User: The target is an ESAT-6-like protein from Streptomyces.

Target sequence: MAQGNDGVMLVTYSSLEQAASTIEKQAQRLDQTLEDLQSKIRSVSATFEGDAKTAADAAHKKWDNETRQIHNALKGIARAVREAGPAYQAGDKKAAGNF

Starting nanobody, numbered sequentially: QVQLQESGGGLVQAGGSLRLSCAASGSDINFYLMGWYRQAPGKQRELVAHSNNIGITVYADSVKGRFTISRDNAKNTVYLQMNSLKPEDTAVYYCNAEEFGRGGRDLEYWGQGTQVTVSS

In silico complex, binder last:
Amino acid sequence: MAQGNDGVMLVTYSSLEQAASTIEKQAQRLDQTLEDLQSKIRSVSATFEGDAKTAADAAHKKWDNETRQIHNALKGIARAVREAGPAYQAGDKKAAGNF
Amino acid sequence: QVQLQESGGGLVQAGGSLRLSCAASGSDINFYLMGWYRQAPGKQRELVAHSNNIGITVYADSVKGRFTISRDNAKNTVYLQMNSLKPEDTAVYYCNAEEFGRGGRDLEYWGQGTQVTVSS
């Protein structure tokens, strides 16, 4: 539990950086897991022919687009969390100078 | 890969409004964190606003409540609506697209910049 209210911005800054770092780590883990799974699915679909191959190719394209968007959404959330911190916003230099 | 073309800058009186546009081509804005930055002479470039592909927006404190970033995915375009303009908003405004690389290598793309001048 965070403590102290004389440095609310200072305490929340540390927690925001930790949260952003955690989100980034989980985004990287998820991305790797999705790539590994897609690779296993490609090994299976490599034997597909005709309509099945056409469907598998379309699904892999959609997979690529969706996973790329998920990755960037998560990293964008981490960026937004960091930018909520007081050091990035110009109005909080008073708090940093007094502690 | 993505090309960004800005428009809408100009000279405006204090208290006035402008809308900047950033048309993207070559790639879909849904792959990027789209943003607006500005740089006044002799100052460091600073974030004004950005919007991610799921609608999360961030604003600099100095523009919050006056500026609104928005996306039009059908036109592949990002806007910055600037209201209640002040002389301190005078700067070159840049559109930015950032893609977070899957191998940890981030890519950034910038527009050419558009001048916004706010007179007293």

Reply: Every structure and binding effect here is a computed prediction, not a measurement.

User: In the first trial, is the Phe31Ile variant predicted to be the better binder?

Reply: Yes, predicted better. In the binder's CDR1, Phe31 lies against target Asn65, Arg68 and Gln69, while the smaller Ile reaches only Arg68. The pose shifts, and binder Asp28 gains hydrogen bonds to target Asn65 and Gln69, though contacts with target Ile77, Arg79 and Glu83 are lost. The new bonds may outweigh those losses. This variant becomes the parent, the best design so far and the basis for further replacements.

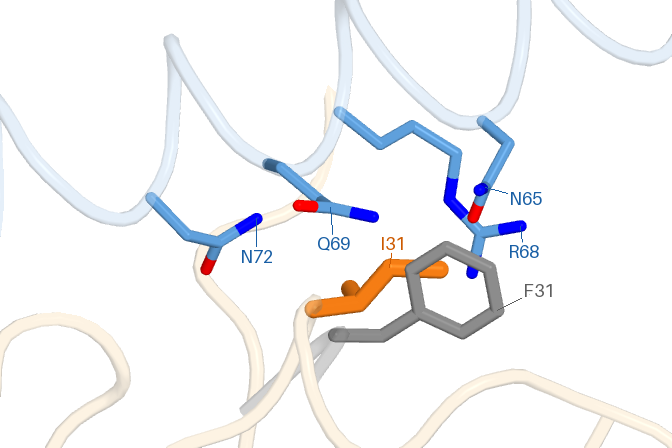
Phe31Ile near target Asn65, Arg68, Gln69 and Asn72, with the old side chain gray, the new one orange and target residues blue. The close-ups each come from a single predicted structure, whose polar contacts are dashed; the text goes by what most predictions agree on, which may be fewer bonds.

User: What's the binding outcome of Gly101Asp?

Reply: A predicted reduction. Either residue at this CDR3 position only grazes target His71, but the pose moves and binder Asp28 loses its hydrogen bonds. The loop may need glycine's flexibility, or the added negative charge may be unwelcome. The parent stays.

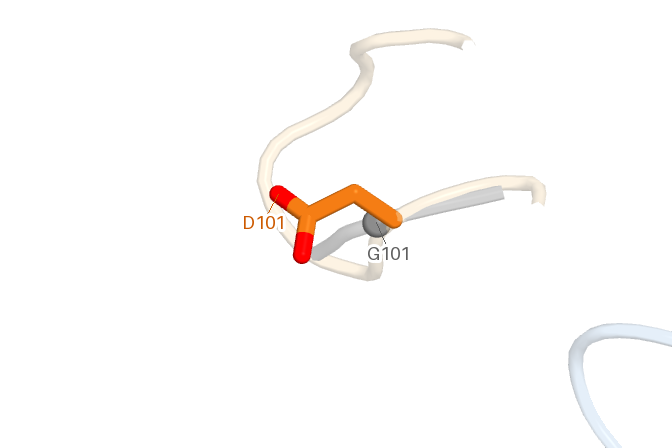
Gly101Asp, with no target residue close enough to draw.

User: Would Phe100Asn likely compromise the binder's hold on the target?

Reply: Yes, severely, according to the prediction. In CDR3, Phe100 rests against target Asn72, Lys75 and Arg79, and its backbone hydrogen-bonds to Asn72. With Asn, no reliable binding arrangement emerges. A small polar group probably cannot replace a ring lying along the long Lys and Arg side chains.

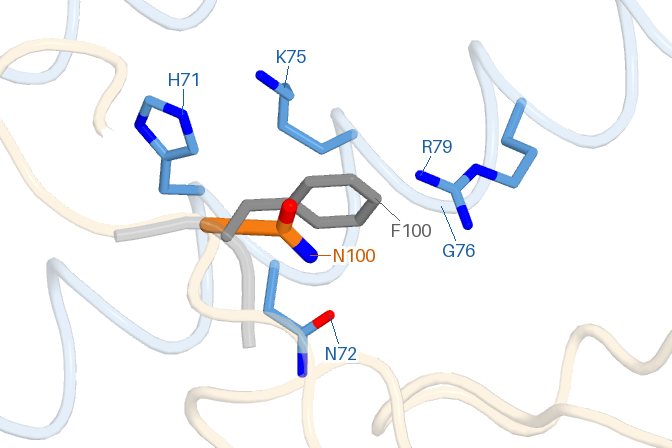
Phe100Asn with target His71, Asn72, Lys75, Gly76 and Arg79.

User: What does Ser27Gly+Gly101Tyr do to affinity?

Reply: It lowers predicted affinity. Binder Ser27 brushes target Arg68, whereas Gly27 has no consistent contact, and position 101 trades a faint touch on target His71 for one on target Asp31. The pose shifts, and target Asn72 hydrogen-bonds to the backbone of binder Asn30 and Tyr32 instead of Phe100. Neither replacement can be blamed alone, although this is another setback involving Gly101.

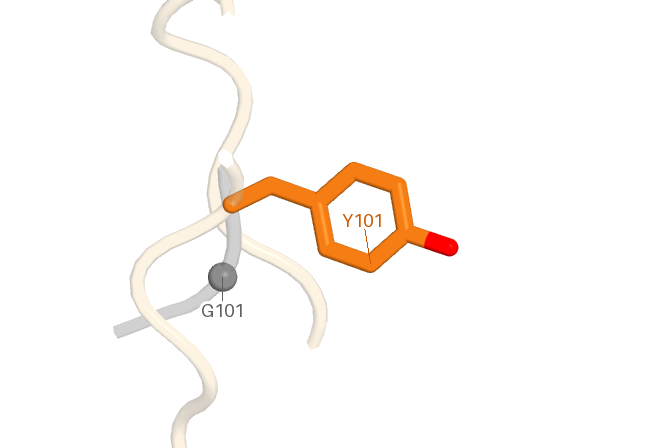
Gly101Tyr, with no target residue near enough to show.

User: Does the Tyr32Gln variant lose or gain affinity relative to the parent?

Reply: It loses a great deal in the prediction, and cannot be placed on the target with confidence. Binder Tyr32 only skims target Arg68, so its contacts do not explain this. The ring may instead support the shape of the binding loops.

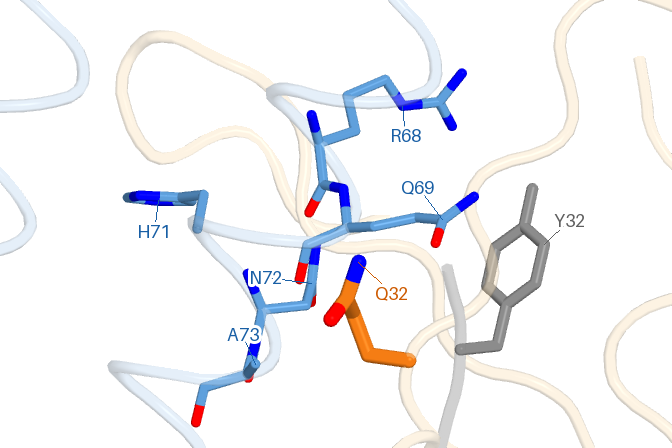
Tyr32Gln laid onto the parent's pose, with target Arg68, Gln69, His71, Asn72 and Ala73.

User: Is Asn30Gln expected to keep, gain or lose binding?

Reply: Likely to keep it. Both amides sit against target Gln69, so the extra length seems tolerable in this part of CDR1. Binder Asp28 loses its hydrogen bond to Gln69 without evident cost. With no clear gain, the parent keeps Asn30.

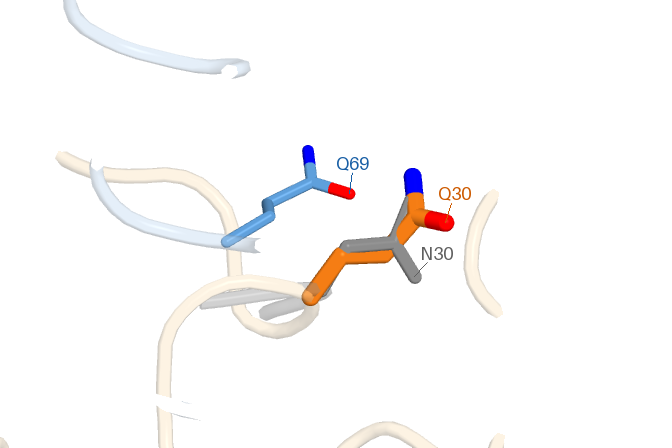
Asn30Gln beside target Gln69.

User: Is the Asp28Phe variant predicted to bind better?

Reply: No, predicted far worse, with no dependable pose. Binder Asp28 hydrogen-bonds to target Asn65 and Gln69, which Phe's side chain cannot do. Since the bond to Gln69 appears dispensable, a bulky hydrophobic ring beside these polar residues may matter as much as the lost bonds.

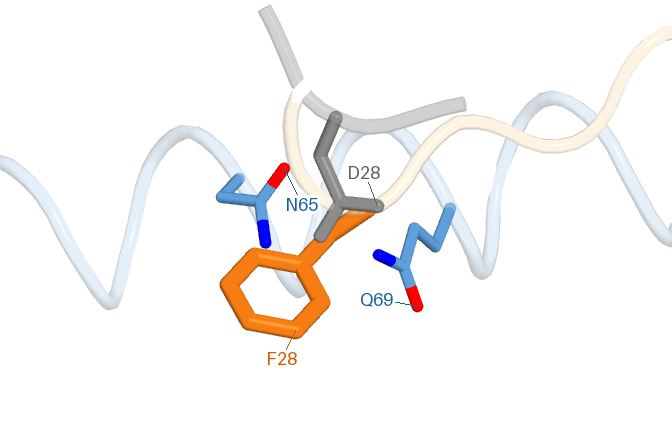
Asp28Phe with target Asn65 and Gln69.

User: What's the outcome for binding of Asn30His?

Reply: A large predicted reduction. Binder Asn30 lies against target Gln69, but the His variant finds no convincing placement. Given that Gln is tolerated here, the rigid ring may fit poorly where a flexible amide can adjust.

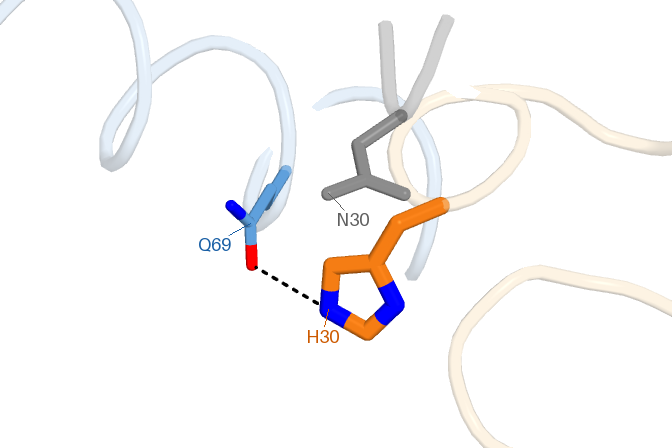
Asn30His next to target Gln69.

User: Would Asn30Thr+Glu99Tyr be likely to weaken the hold?

Reply: Yes, it is expected to weaken it greatly, leaving no trustworthy pose. In the parent, Asn30 meets target Gln69, and Glu99 in CDR3 forms a salt bridge with target Arg68. Tyr removes that negative charge, while Thr puts a branched side chain in place of the amide. Either or both could be responsible.

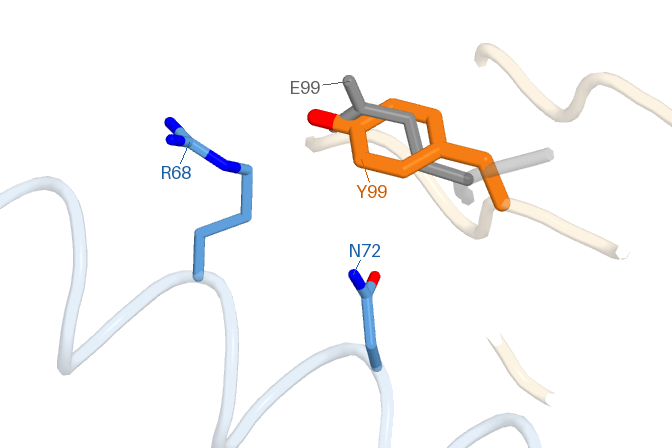
Glu99Tyr with target Arg68 and Asn72.

User: How does Ile54Trp affect affinity?

Reply: Predicted affinity holds steady. In CDR2, Ile54 covers target Ala73 and Ile77, and Trp extends that hydrophobic contact to Ile70. The binder repositions, adding contacts with target Gln69, Arg79 and Tyr88 but losing the hydrogen bonds from its own Asp28. The patch seems to have room for a larger side chain without rewarding it, so Ile54 stays.

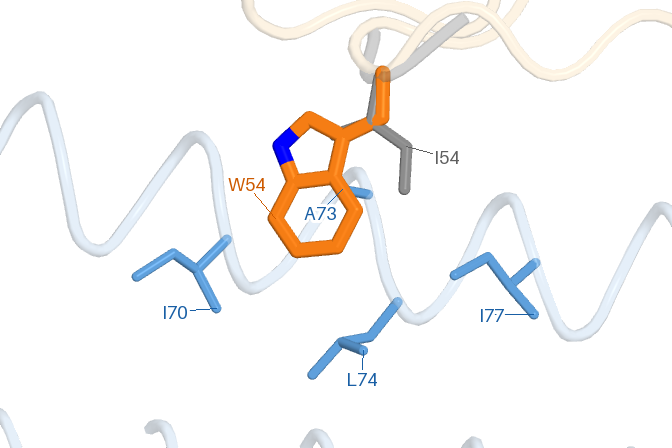
Ile54Trp with target Ile70, Ala73, Leu74 and Ile77, the parent laid onto the new pose.

User: Does Asn53Tyr+Arg102Asn gain or lose affinity against the parent?

Reply: It is predicted to lose heavily, and its position on the target becomes uncertain. Binder Asn53 hydrogen-bonds to the backbone of target Gln69 and touches Ala73. Binder Arg102 forms salt bridges with target Asp31 and Glu35 and a hydrogen bond to Thr67. Tyr may crowd the helix, and Asn lacks Arg's charge and reach, but their effects cannot be separated.

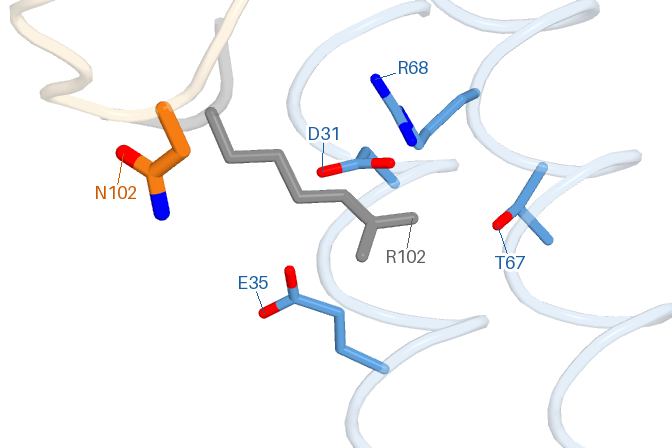
Arg102Asn laid onto the parent's pose, with target Asp31, Glu35, Thr67 and Arg68.

User: Should Tyr32Gly keep, gain or lose binding?

Reply: Likely to lose much of it, with no credible pose. Again, binder Tyr32's slight contact with target Arg68 cannot account for the drop. That both Gln and Gly fare so badly suggests the ring has a structural role.

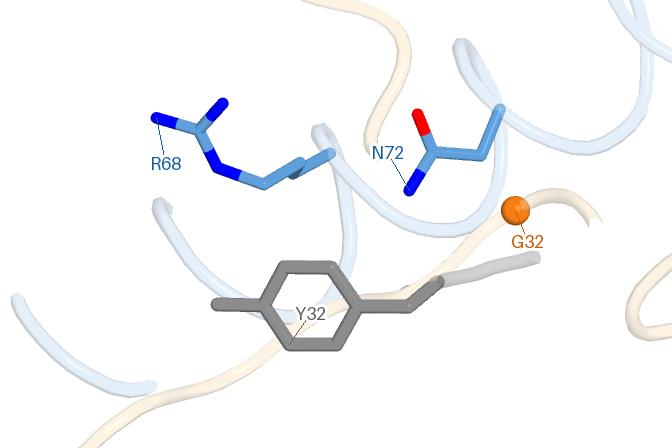
Tyr32Gly with target Arg68 and Asn72.

User: Is Asn30Ser+Leu33Ile predicted to make a better binder?

Reply: No, predicted worse. Binder Ser30 hydrogen-bonds to target Gln69, where Asn simply rests against it. Binder Ile33 grazes target Gly76 and Arg79, where Leu grazes only Arg79. Binder Ile31 and Asn53 gain contacts with target Asn72, but binder Asp28 loses its hydrogen bonds. These exchanges do not clearly explain the decline or single out either replacement.

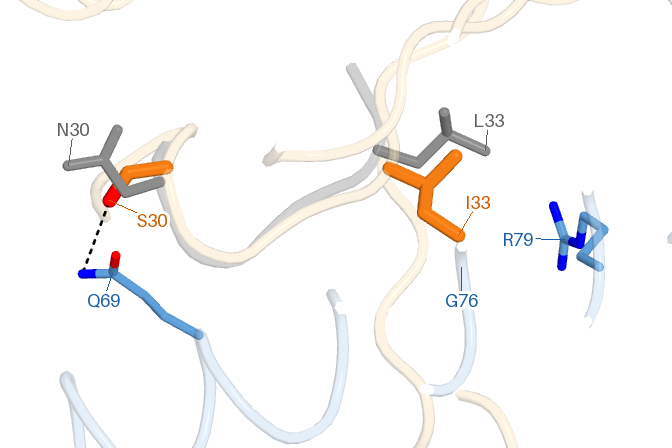
Asn30Ser+Leu33Ile with target Gln69, Gly76 and Arg79.

User: What binding outcome does Phe100Leu give?

Reply: A predicted reduction. Leu keeps Phe's contact with target Lys75, but not those with Arg79 or Asn72, including the backbone hydrogen bond. The pose shifts, with binder Asn30 and Tyr32 taking up Asn72 and binder Leu33 meeting Arg79. The loss is milder than with Asn, suggesting that hydrophobic character helps here and a broad aromatic ring helps more.

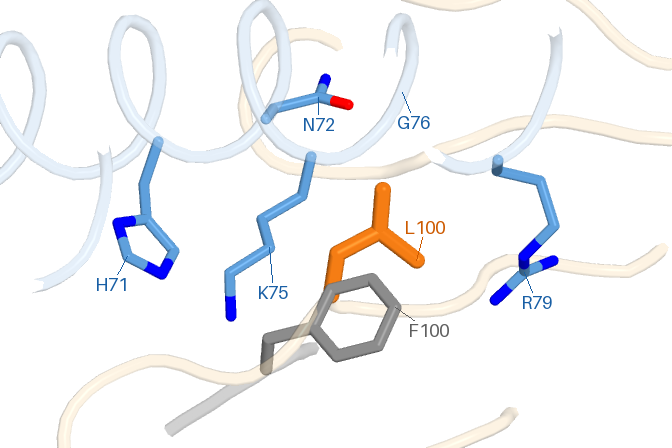
Phe100Leu with target His71, Asn72, Lys75, Gly76 and Arg79.

User: Would Phe100Leu+Arg102Lys likely compromise the hold?

Reply: Yes, the predicted damage is large, and no reliable pose remains. Phe100Leu alone costs less, which implicates Lys102, at least alongside Leu100. Lys keeps the positive charge but lacks Arg's broad guanidinium group, which probably lets the parent engage target Asp31, Glu35 and Thr67 together.

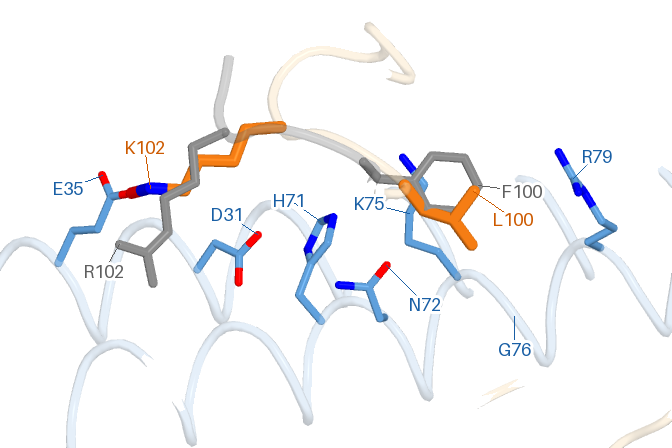
Phe100Leu+Arg102Lys with target Asp31, Glu35, His71, Asn72, Lys75, Gly76 and Arg79.

User: What does Asn52Thr+Val58Thr do to the binder's affinity?

Reply: It raises predicted affinity. In CDR2, Thr52 settles against target Gly76, which Asn only brushes. Val58 has no stable contact in the parent, whereas Thr58, similar in shape but bearing a hydroxyl, meets target Ala80 and Glu83 and hydrogen-bonds to Glu83. Binder His50 regains its bond to Glu83, and binder Leu33 and Phe100 gain contact with target Arg79 and Gly76, respectively.

Binder Asp28's hydrogen bonds disappear, as does binder Ile54's contact with target Ala73. A closer fit toward the end of the helix plausibly outweighs this, though the credit belongs to the pair. Both replacements enter the parent.

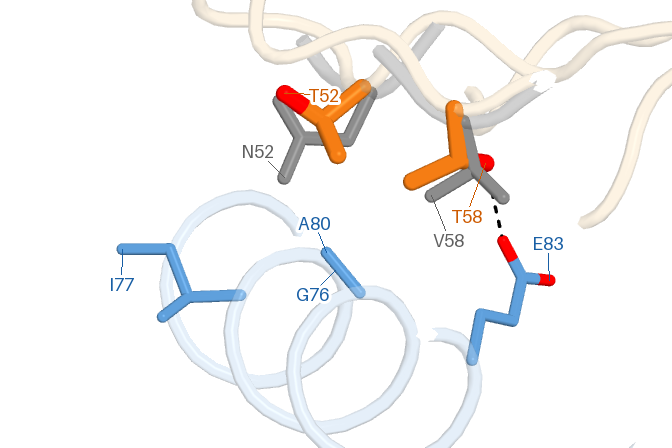
Asn52Thr+Val58Thr with target Gly76, Ile77, Ala80 and Glu83, the previous parent laid onto the new pose.

User: Relative to this parent, does His50Leu lose or gain affinity?

Reply: Neither, as predicted. Leu still touches target Glu83 but cannot hydrogen-bond to it as His does. The pose shifts, binder Thr58 leaves Glu83 and binder Phe100 leaves target Arg79, while binder Tyr37 gains a hydrogen bond to Arg79. That may compensate, so the Glu83 bonds do not appear essential. His50 is retained.

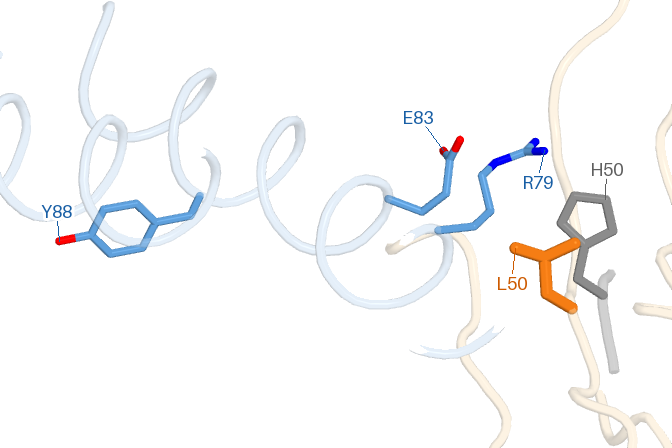
His50Leu with target Arg79, Glu83 and Tyr88.

User: Is Ile31Phe expected to keep, gain or lose binding?

Reply: Likely to gain it. Binder Ile31 touches only target Arg68, while Phe spans Asn65, Arg68 and Gln69. Binder Arg102 gives up some packing against target Glu35 but keeps the salt bridge.

This reverses the first trial, so the preference seems to depend on context. There, Ile comes with new hydrogen bonds from binder Asp28. The current parent already lacks them, which may let the ring's wider coverage prevail. Phe31 is carried forward.

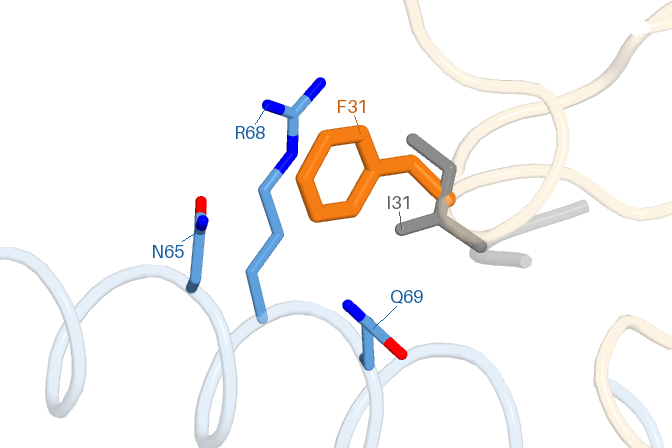
Ile31Phe with target Asn65, Arg68 and Gln69.

User: Which design is best overall, and what does this target want from a binder?

Reply: The best is that last variant: QVQLQESGGGLVQAGGSLRLSCAASGSDINFYLMGWYRQAPGKQRELVAHSTNIGITTYADSVKGRFTISRDNAKNTVYLQMNSLKPEDTAVYYCNAEEFGRGGRDLEYWGQGTQVTVSS

It differs from the start only by Asn52Thr+Val58Thr and is predicted to bind far better, with moderate confidence in the modelled interface.

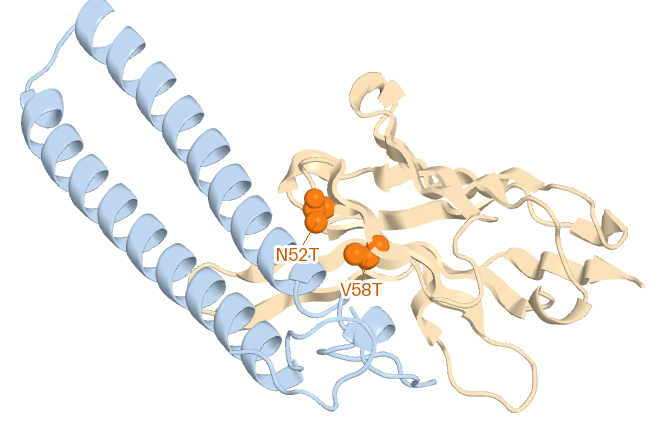
The final complex, with the target pale blue, the binder pale orange and side chains that differ from the start as orange spheres.

The predictions favor a binder that lies along the target's helix from Asn65 to Ala80, with CDR3 central to the hold. They favor aromatic Phe100 against target Asn72, Lys75, Gly76 and Arg79, flexible Gly101, and Arg102 reaching target Asp31, Glu35 and Thr67. Acidic binder residues Glu98 and Glu99 pair with target Arg79 and Arg68, though neither is tested alone.

In CDR2, they favor Thr52 and Thr58 together, facing target Gly76, Ala80 and Glu83. Binder Asn53 hydrogen-bonds to the helix backbone, and hydrophobic Ile54 and Ile56 cover the target's Ala73 and Ile77 patch. Trp54 and Leu50 are each tolerated without benefit. In CDR1, they favor an amide at position 30, Tyr at 32 and, alongside the threonine pair, Phe at 31.

The predictions argue against shrinking Phe100 or Tyr32, replacing Gly101 or Arg102, and putting Phe at binder position 28 or His at 30. A residue with little target contact, such as Tyr32, is not necessarily free to change.